# A nanobody interface on a mycobacterial tail terminator

The site on the Mycobacterium tail terminator posed a mixed chemical problem: a hydrophobic loop lay beside polar and acidic strand residues. A binder had to cover the nonpolar side chains while finding partners for nearby amides and carboxylates. All structures were computed, and every effect on binding reflects a prediction model's assessment of the interface, not a measurement.

Target sequence: MTIPILGTPSAYRLTRNYFLAECPARGWPTNFEQRVPDPLPSGRRFWTCELLNTVKPLRFTSSQLLQLRYYDPNGARAEQIAFDAWELWQVMPSFGLVQDVEHAGGPTSQKDPDYPDLERYVITAWVTVVNTNPVITP

Starting nanobody sequence: EVQLVESGGGLVQTGGSLRLSCTASGSGIDLGPMGWYRQVPGTQYELVAGIGVRGVALYEDSVKGRFTISRDNAKNTLYLQMNSLKPEDTGMYYCAGFNKRTRTDSWGQGTQVTVSS

Co-folded model of the target and the binder:
Amino acid sequence: MTIPILGTPSAYRLTRNYFLAECPARGWPTNFEQRVPDPLPSGRRFWTCELLNTVKPLRFTSSQLLQLRYYDPNGARAEQIAFDAWELWQVMPSFGLVQDVEHAGGPTSQKDPDYPDLERYVITAWVTVVNTNPVITP
Amino acid sequence: EVQLVESGGGLVQTGGSLRLSCTASGSGIDLGPMGWYRQVPGTQYELVAGIGVRGVALYEDSVKGRFTISRDNAKNTLYLQMNSLKPEDTGMYYCAGFNKRTRTDSWGQGTQVTVSS
């Protein structure tokens, strides 16, 4: 059985892959998942990212609202990294698919009550991608 | 509100060329993806070409290589260069754009393209 999955690229996957490629050079953590890891990574620094909403502008694109979160026990470092992360995110390359990264909110400090010893910064953006069809042949 | 106005349609011989333009007007214009759609009366609208803010374009297979979509973000204007026109390209061509401020699609009134044999 082969059901082709056509059309909508995952903005989450594109964003995650982009950050994971950029994080090592900046000394940023590389744990980047949809949920808080259990157990917490060493150093207790990590990212989470959640898809909050999707719309389909003109049907040939998908605009996906992502909430990116950064956790860090050190408040000054968390703030600096969150602002740098937004600068990095808004310049995400197209990769042939990404049409826009549009600010929707943050960076803002929003503590997670389940992790009182960690600071958390949240950034929200619409990432718009072109729906793709398989295979382009010369 | 954003209003889209098409121009450049008309009657042309097979093999000819036309350039369609679409200009957005209104207050607070902030457009995301834009595209050209066409319709033969009694049929569904079909995407001819689409283009995002960063200029990545998408084309219907039957027009690929003959049509070129482009946009000028500073002028809020969308273009469709149509070369090597065929009678099957005949239809009403509509400009569409996504308004990022309202998060809704806007459509023009259409411009007729007629390709004679």

Residues are numbered sequentially along each chain, not by an antibody scheme. Initially, binder Pro33, Leu47, Leu58, Ala96 and Phe98 covered the target's Pro57–Phe60 loop, while binder Tyr37 and Asp105 hydrogen-bonded to its backbone. CDR2 lay against target Gln99, and CDR3 reached target Asp100 and Glu102. All substitutions were in the binder, and each variant was compared with the working design, the best up to that point.

## CDR2 and the acidic patch

The R54N and V56G variant had weaker predicted binding than the starting design. Binder Arg54 had hydrogen-bonded to the target's Met92 backbone and packed against Val98 and Gln99, while binder Val56 had covered target Gln99 and Val130. Both smaller replacements only grazed the target, so lost packing and the missing hydrogen bond probably contributed.

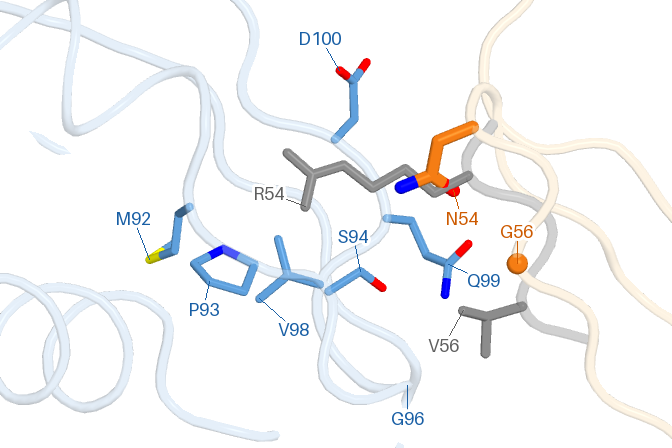
R54N and V56G near target Met92, Val98 and Gln99, with old side chains in gray, new ones in orange and target residues in blue. Only one of the repeated predictions is pictured each time, with dashes for its possible hydrogen bonds; the text follows the consensus of the predictions, so the two can differ.

G97V with K100R strengthened the modelled interaction, and this variant became the working design. Binder Arg100 kept lysine's salt bridge to target Asp100 and its packing on Glu102, and position 97 remained marginal. Elsewhere, binder Val53 gained packing on target Asp100 and binder Arg54 bonded to the target's Gln90 backbone, although binder Asp30 approached the like-charged target Glu102. Arginine's broader charged group may have suited the acidic patch, but neither substitution was tested alone.

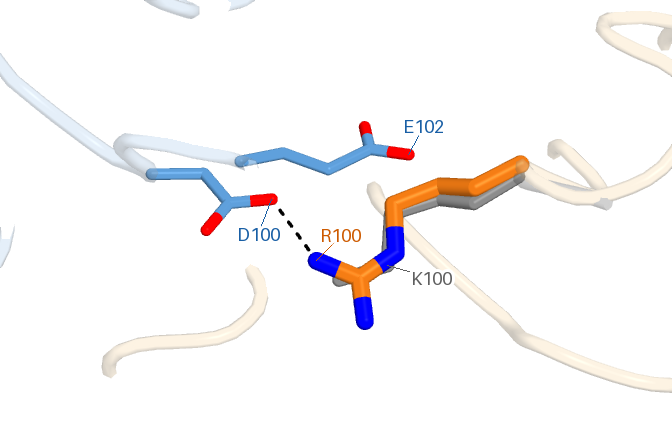
K100R beside target Asp100 and Glu102.

G52T and A96Y together gave a large predicted loss. Binder Gly52 had formed a backbone hydrogen bond to target Gln99, and binder Ala96 had lain at the edge of target Leu58. The variant could not be placed reliably, so crowding by the larger side chains was only a possible explanation.

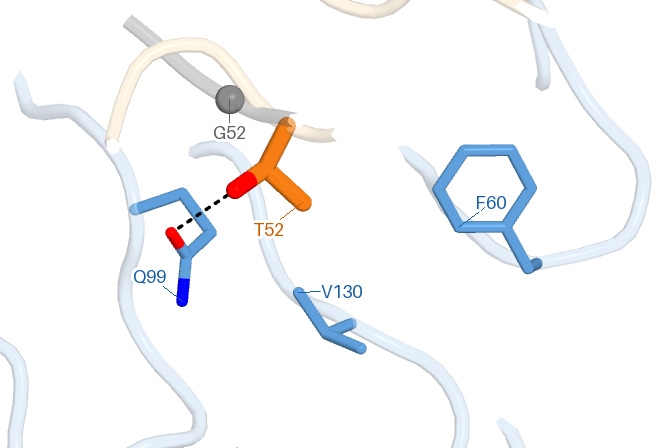
G52T with target Phe60, Gln99 and Val130.

Predicted binding was much weaker with R100Y and D105M, and no dependable complex emerged. Tyrosine lacked the charge that binder Arg100 had paired with target Asp100. Methionine's side chain could not replace the hydrogen bond from binder Asp105 to the target's Leu58 backbone. Either polar link might have mattered.

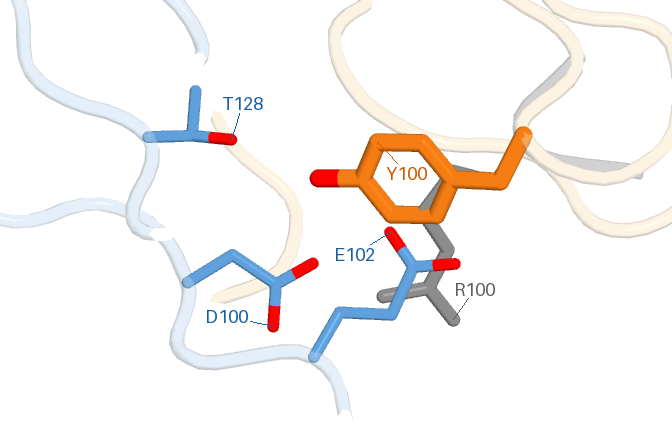
R100Y, overlaid on the earlier pose, with target Asp100, Glu102 and Thr128.

Combining G52Y with A96Y also weakened the modelled interaction greatly, leaving the binding mode uncertain. Aromatic rings replaced two very small binder residues near target Gln99 and Leu58, where space may have been limited. Since A96Y appeared in both variants at position 52 so far, it could have accounted for both losses.

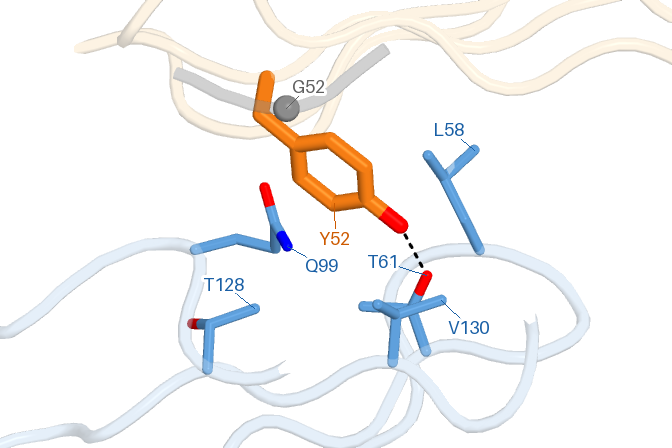
G52Y among target Leu58, Thr61, Gln99 and Val130.

## CDR2 and the cover over target Pro57

G52S with F98L was expected to reduce affinity sharply, and its pose was unresolved. Binder Phe98 had packed on target Pro57, and leucine lacked the flat aromatic face that often suits a proline ring. Serine added little bulk at binder position 52, but might have disfavored a backbone shape accessible to glycine.

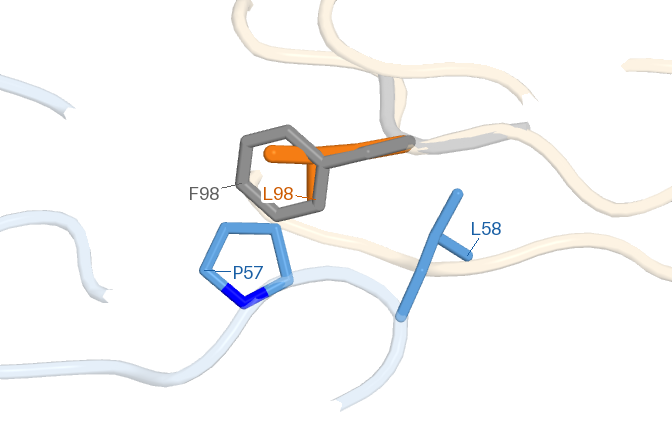
F98L, overlaid on the earlier pose, beside target Pro57 and Leu58.

A large predicted loss followed R54S and F98R, again without a trustworthy pose. Serine was probably too short to reach the target's Gln90 and Met92 backbones as binder Arg54 had. Arginine at binder position 98 introduced a charge where phenylalanine had covered nonpolar target Pro57.

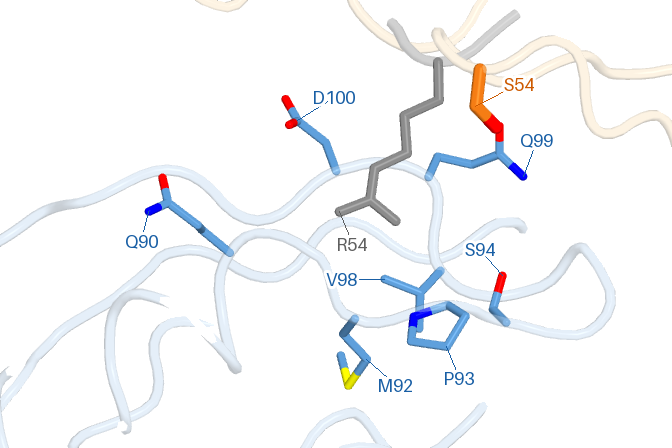
R54S near target Gln90, Met92, Val98 and Gln99.

V53P and R54N produced a predicted gain and were both carried forward. Binder Pro53 retained the packing on target Asp100. Binder Asn54 exchanged arginine's bonds to the target's Gln90 and Met92 backbones for bonds to those of Val98 and Gln99. A backbone hydrogen bond to target Gln99 appeared at binder Val56 as the one from Gly52 disappeared, and binder Pro33 lost its packing on target Pro57.

R54N had earlier accompanied a loss when paired with V56G, so its value seemed to depend on context. Here proline may have stiffened the loop, with valine still at position 56, into a shape that positioned the short amide well.

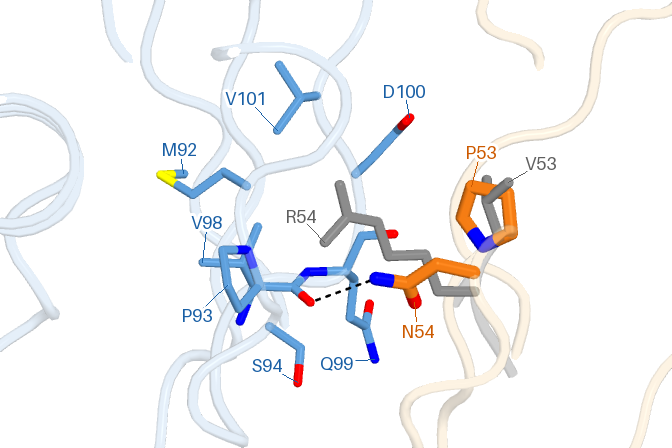
V53P and R54N alongside target Val98, Gln99 and Asp100.

With P53V and F98A, the modelled interaction became far weaker and no reliable arrangement was found. Valine at binder position 53 had previously packed on target Asp100, though it lacked proline's backbone constraint. Alanine removed the binder Phe98 ring, which by then covered both target Pro57 and Leu58, a plausible source of the loss.

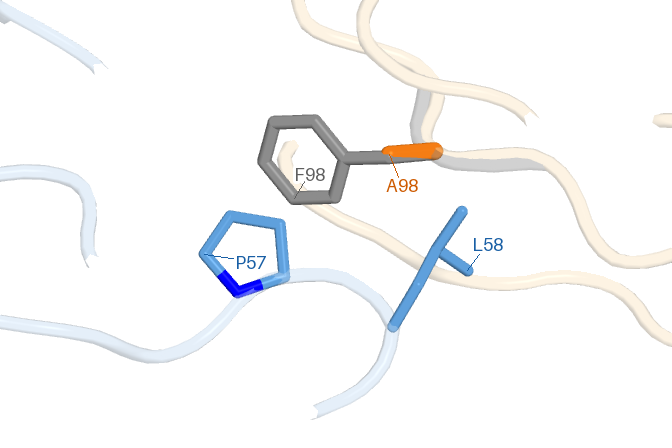
F98A, overlaid on the earlier pose, with target Pro57 and Leu58.

## CDR1 and the surrounding contacts

The P33S and R103I variant showed much weaker predicted binding and could not be positioned with confidence. Binder Pro33 had packed on target Thr61, and serine offered less nonpolar surface. Isoleucine removed the charge of binder Arg103, which had formed a salt bridge with target Glu102 while lying against Trp126. Their separate costs were unknown.

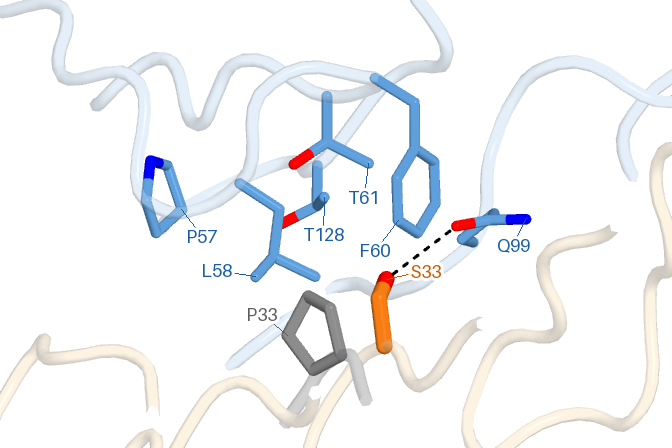
P33S near target Pro57, Phe60 and Thr61.

G52N and V97W brought a large predicted loss, with no credible pose. Binder Gly52 and Val97 had made only slight contact with target Gln99 and Leu58, respectively, so lost contacts explained little. The larger residues may have distorted the binder's loops.

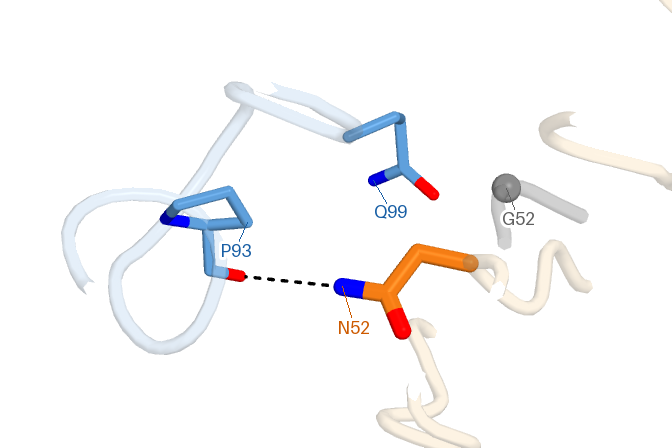
G52N beside target Pro93 and Gln99.

P33L with V56F was expected to reduce affinity. Binder Leu33 extended proline's contact with target Thr61 to Leu58, Phe60 and Gln99. Binder Phe56 packed on target Ser94, Gly96 and Leu97, giving up valine's packing and backbone bond with Gln99. Binder Asn54 also lost its bond to target Gln99, although binder Gly52 regained one and Ala96 packed on target Leu58. The added packing apparently did not offset the rearrangement of CDR2.

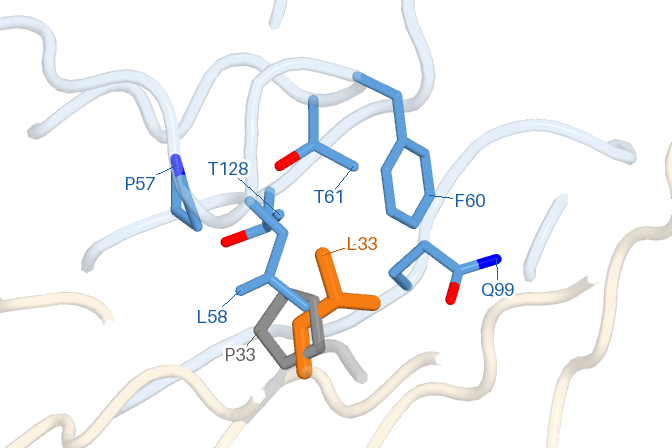
P33L among target Leu58, Phe60, Thr61 and Gln99.

I51F and R100L weakened predicted binding severely and left the complex ill-defined. Binder Ile51 had only brushed target Phe60 and Gln99, whereas binder Arg100 had formed the salt bridge to target Asp100. As with tyrosine, leucine at position 100 removed a positive charge from the acidic patch, a likely contributor.

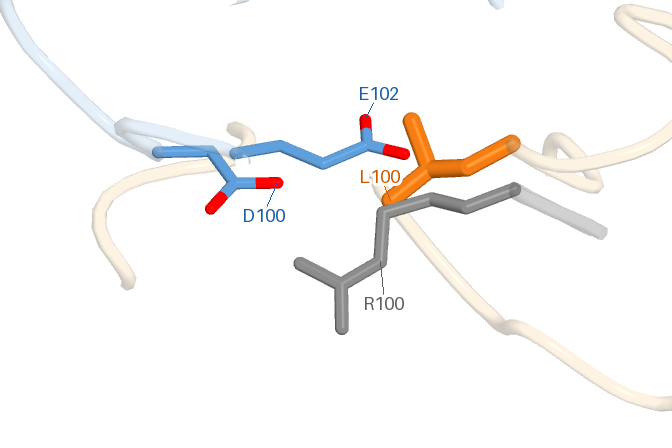
R100L, overlaid on the earlier pose, with target Asp100 and Glu102.

## The surfaces around target Leu58, Phe60 and Asp100

L58I with F98L gave a large predicted loss. Binder Ile58 kept the packing on target Phe60 and Val130, but binder Leu98 covered only target Pro57 and no longer Leu58. Binder Pro33 also left target Thr61. A new salt bridge from binder Arg100 to target Glu102 and a hydrogen bond from binder Arg103 to target Ser63 did not compensate. Every variant lacking Phe98 had fared much worse, suggesting that its ring mattered, though it was never replaced alone.

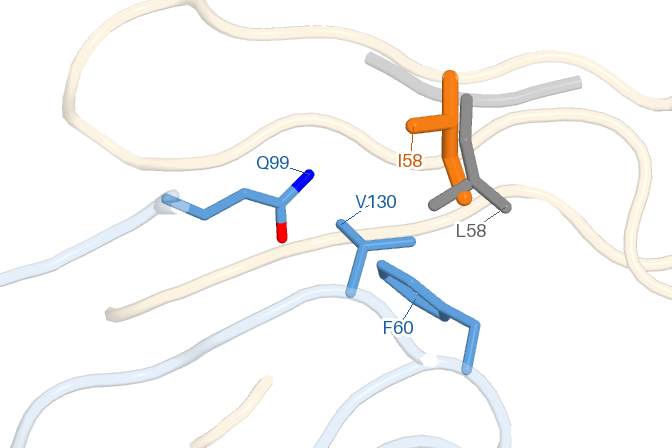
L58I against target Phe60, Gln99 and Val130.

The modelled interaction was far weaker with P53F and N54D, and the binder shifted. Binder Phe53 made no stable target contact, while binder Asp54 only grazed target Ser94. Unlike asparagine, a charged aspartate side chain cannot donate hydrogen bonds, which may explain the lost links to the target's Val98 and Gln99 backbones. Binder Val56 and Phe98 also lost packing on target Gln99 and Leu58, respectively, although binder Arg103 bonded to target Ser63.

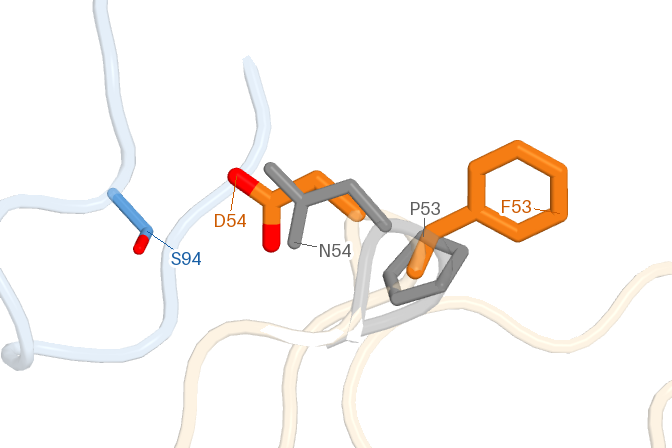
P53F and N54D near target Ser94, with the old binder overlaid on the new pose.

G35M and P53H were expected to reduce affinity greatly. Binder Met35 packed on target Leu58 and Phe60, which glycine had scarcely reached. Binder His53 kept the contact with target Asp100 and added a backbone-to-backbone hydrogen bond with Gln99. Only the packing of binder Pro33 on target Thr61 was lost, so the contacts did not explain the size of the decline.

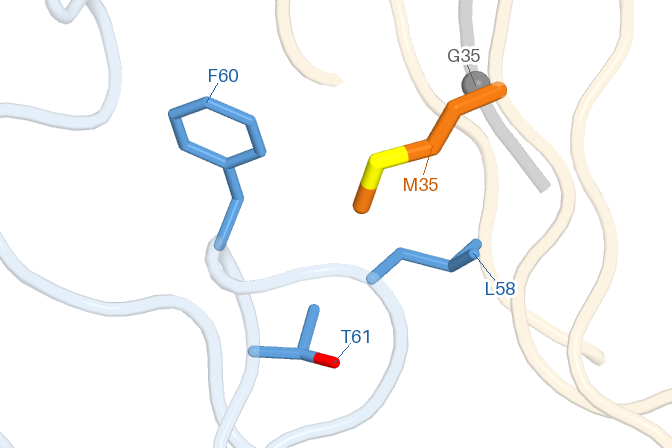
G35M beside target Leu58, Phe60 and Thr61.

Predicted binding was stronger with P33V and L58V, which both entered the working design. Binder Val33 kept the contact with target Thr61 and added Leu58 and Gln99. Binder Val58, though shorter than leucine, still packed on target Phe60 and Val130. Binder Val56 gained contact with target Ser94, and binder Ala96 with target Leu58. The two compact side chains may have let the surfaces settle together while preserving the CDR2 hydrogen bonds.

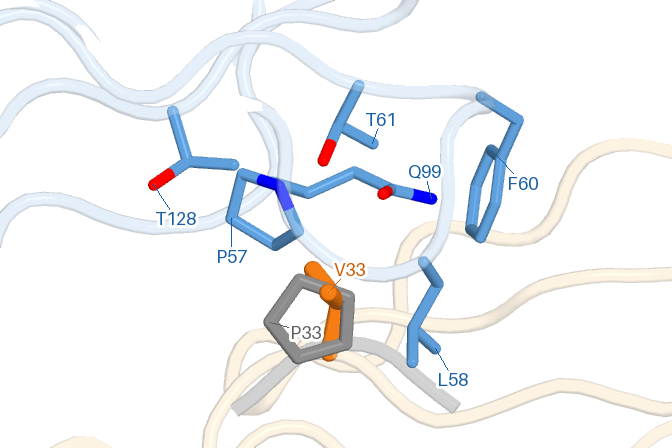
P33V among target Leu58, Thr61 and Gln99.

P53V with V58A led to a predicted loss and a different pose. Binder Val53 had no persistent target contact, whereas proline had packed on target Asp100. Binder Ala58 met target Leu97 instead of Phe60 and Val130. Alanine may have been too small for that hydrophobic surface, or CDR2 may have relied on proline's rigidity.

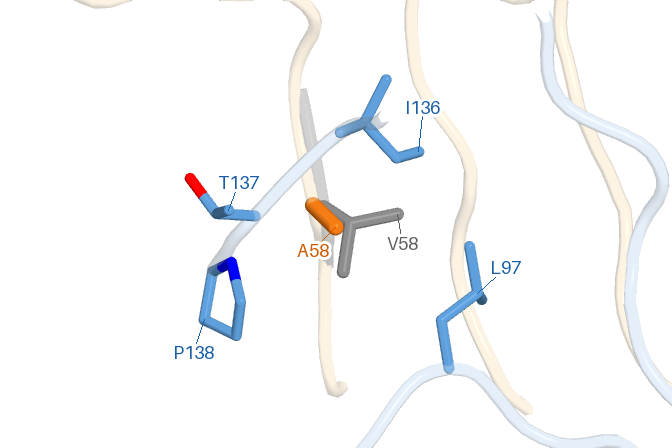
V58A near target Leu97 and Ile136, with the old binder overlaid on the new pose.

## What the target favors

The best design carried P33V, V53P, R54N, L58V, G97V and K100R. Its interface was modelled with confidence, and its predicted binding was far stronger than that of the starting nanobody.

Final nanobody sequence: EVQLVESGGGLVQTGGSLRLSCTASGSGIDLGVMGWYRQVPGTQYELVAGIGPNGVAVYEDSVKGRFTISRDNAKNTLYLQMNSLKPEDTGMYYCAVFNRRTRTDSWGQGTQVTVSS

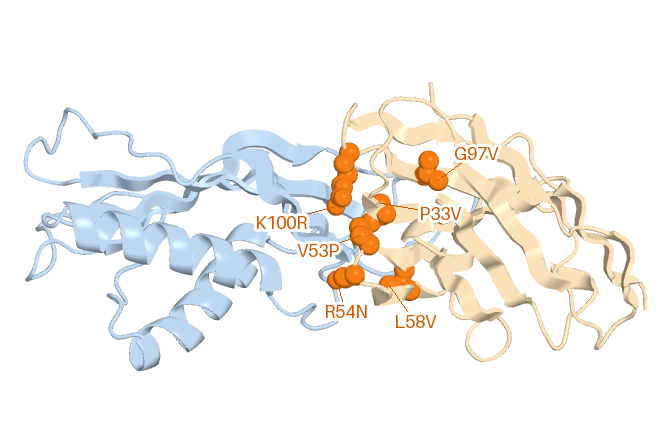
The final complex, with the target in pale blue, the binder in pale orange and the changed side chains as orange spheres.

Because substitutions came in pairs, preferences at single positions remain inferences. At the target's Pro57–Phe60 loop, the predictions favored an aromatic ring at binder position 98 and compact hydrophobic side chains at 33 and 58. Binder Tyr37, Leu47 and Asp105 supported this region, with Tyr37 and Asp105 bonding to the target's Leu58 backbone.

Around target Val98 and Gln99, they favored a CDR2 with glycine at 52, proline at 53, a hydrogen-bonding amide at 54 and valine at 56. At target Asp100 and Glu102, they favored positive charge, supplied by binder Arg100 and Arg103.

The predictions argued against neutralizing those arginines, replacing Phe98, placing an acid at binder position 54 or shrinking 58 to alanine. They also disfavored variants that enlarged binder Gly35, Gly52 or Ala96, or put aromatic rings at 53 or 56, even when these added contacts.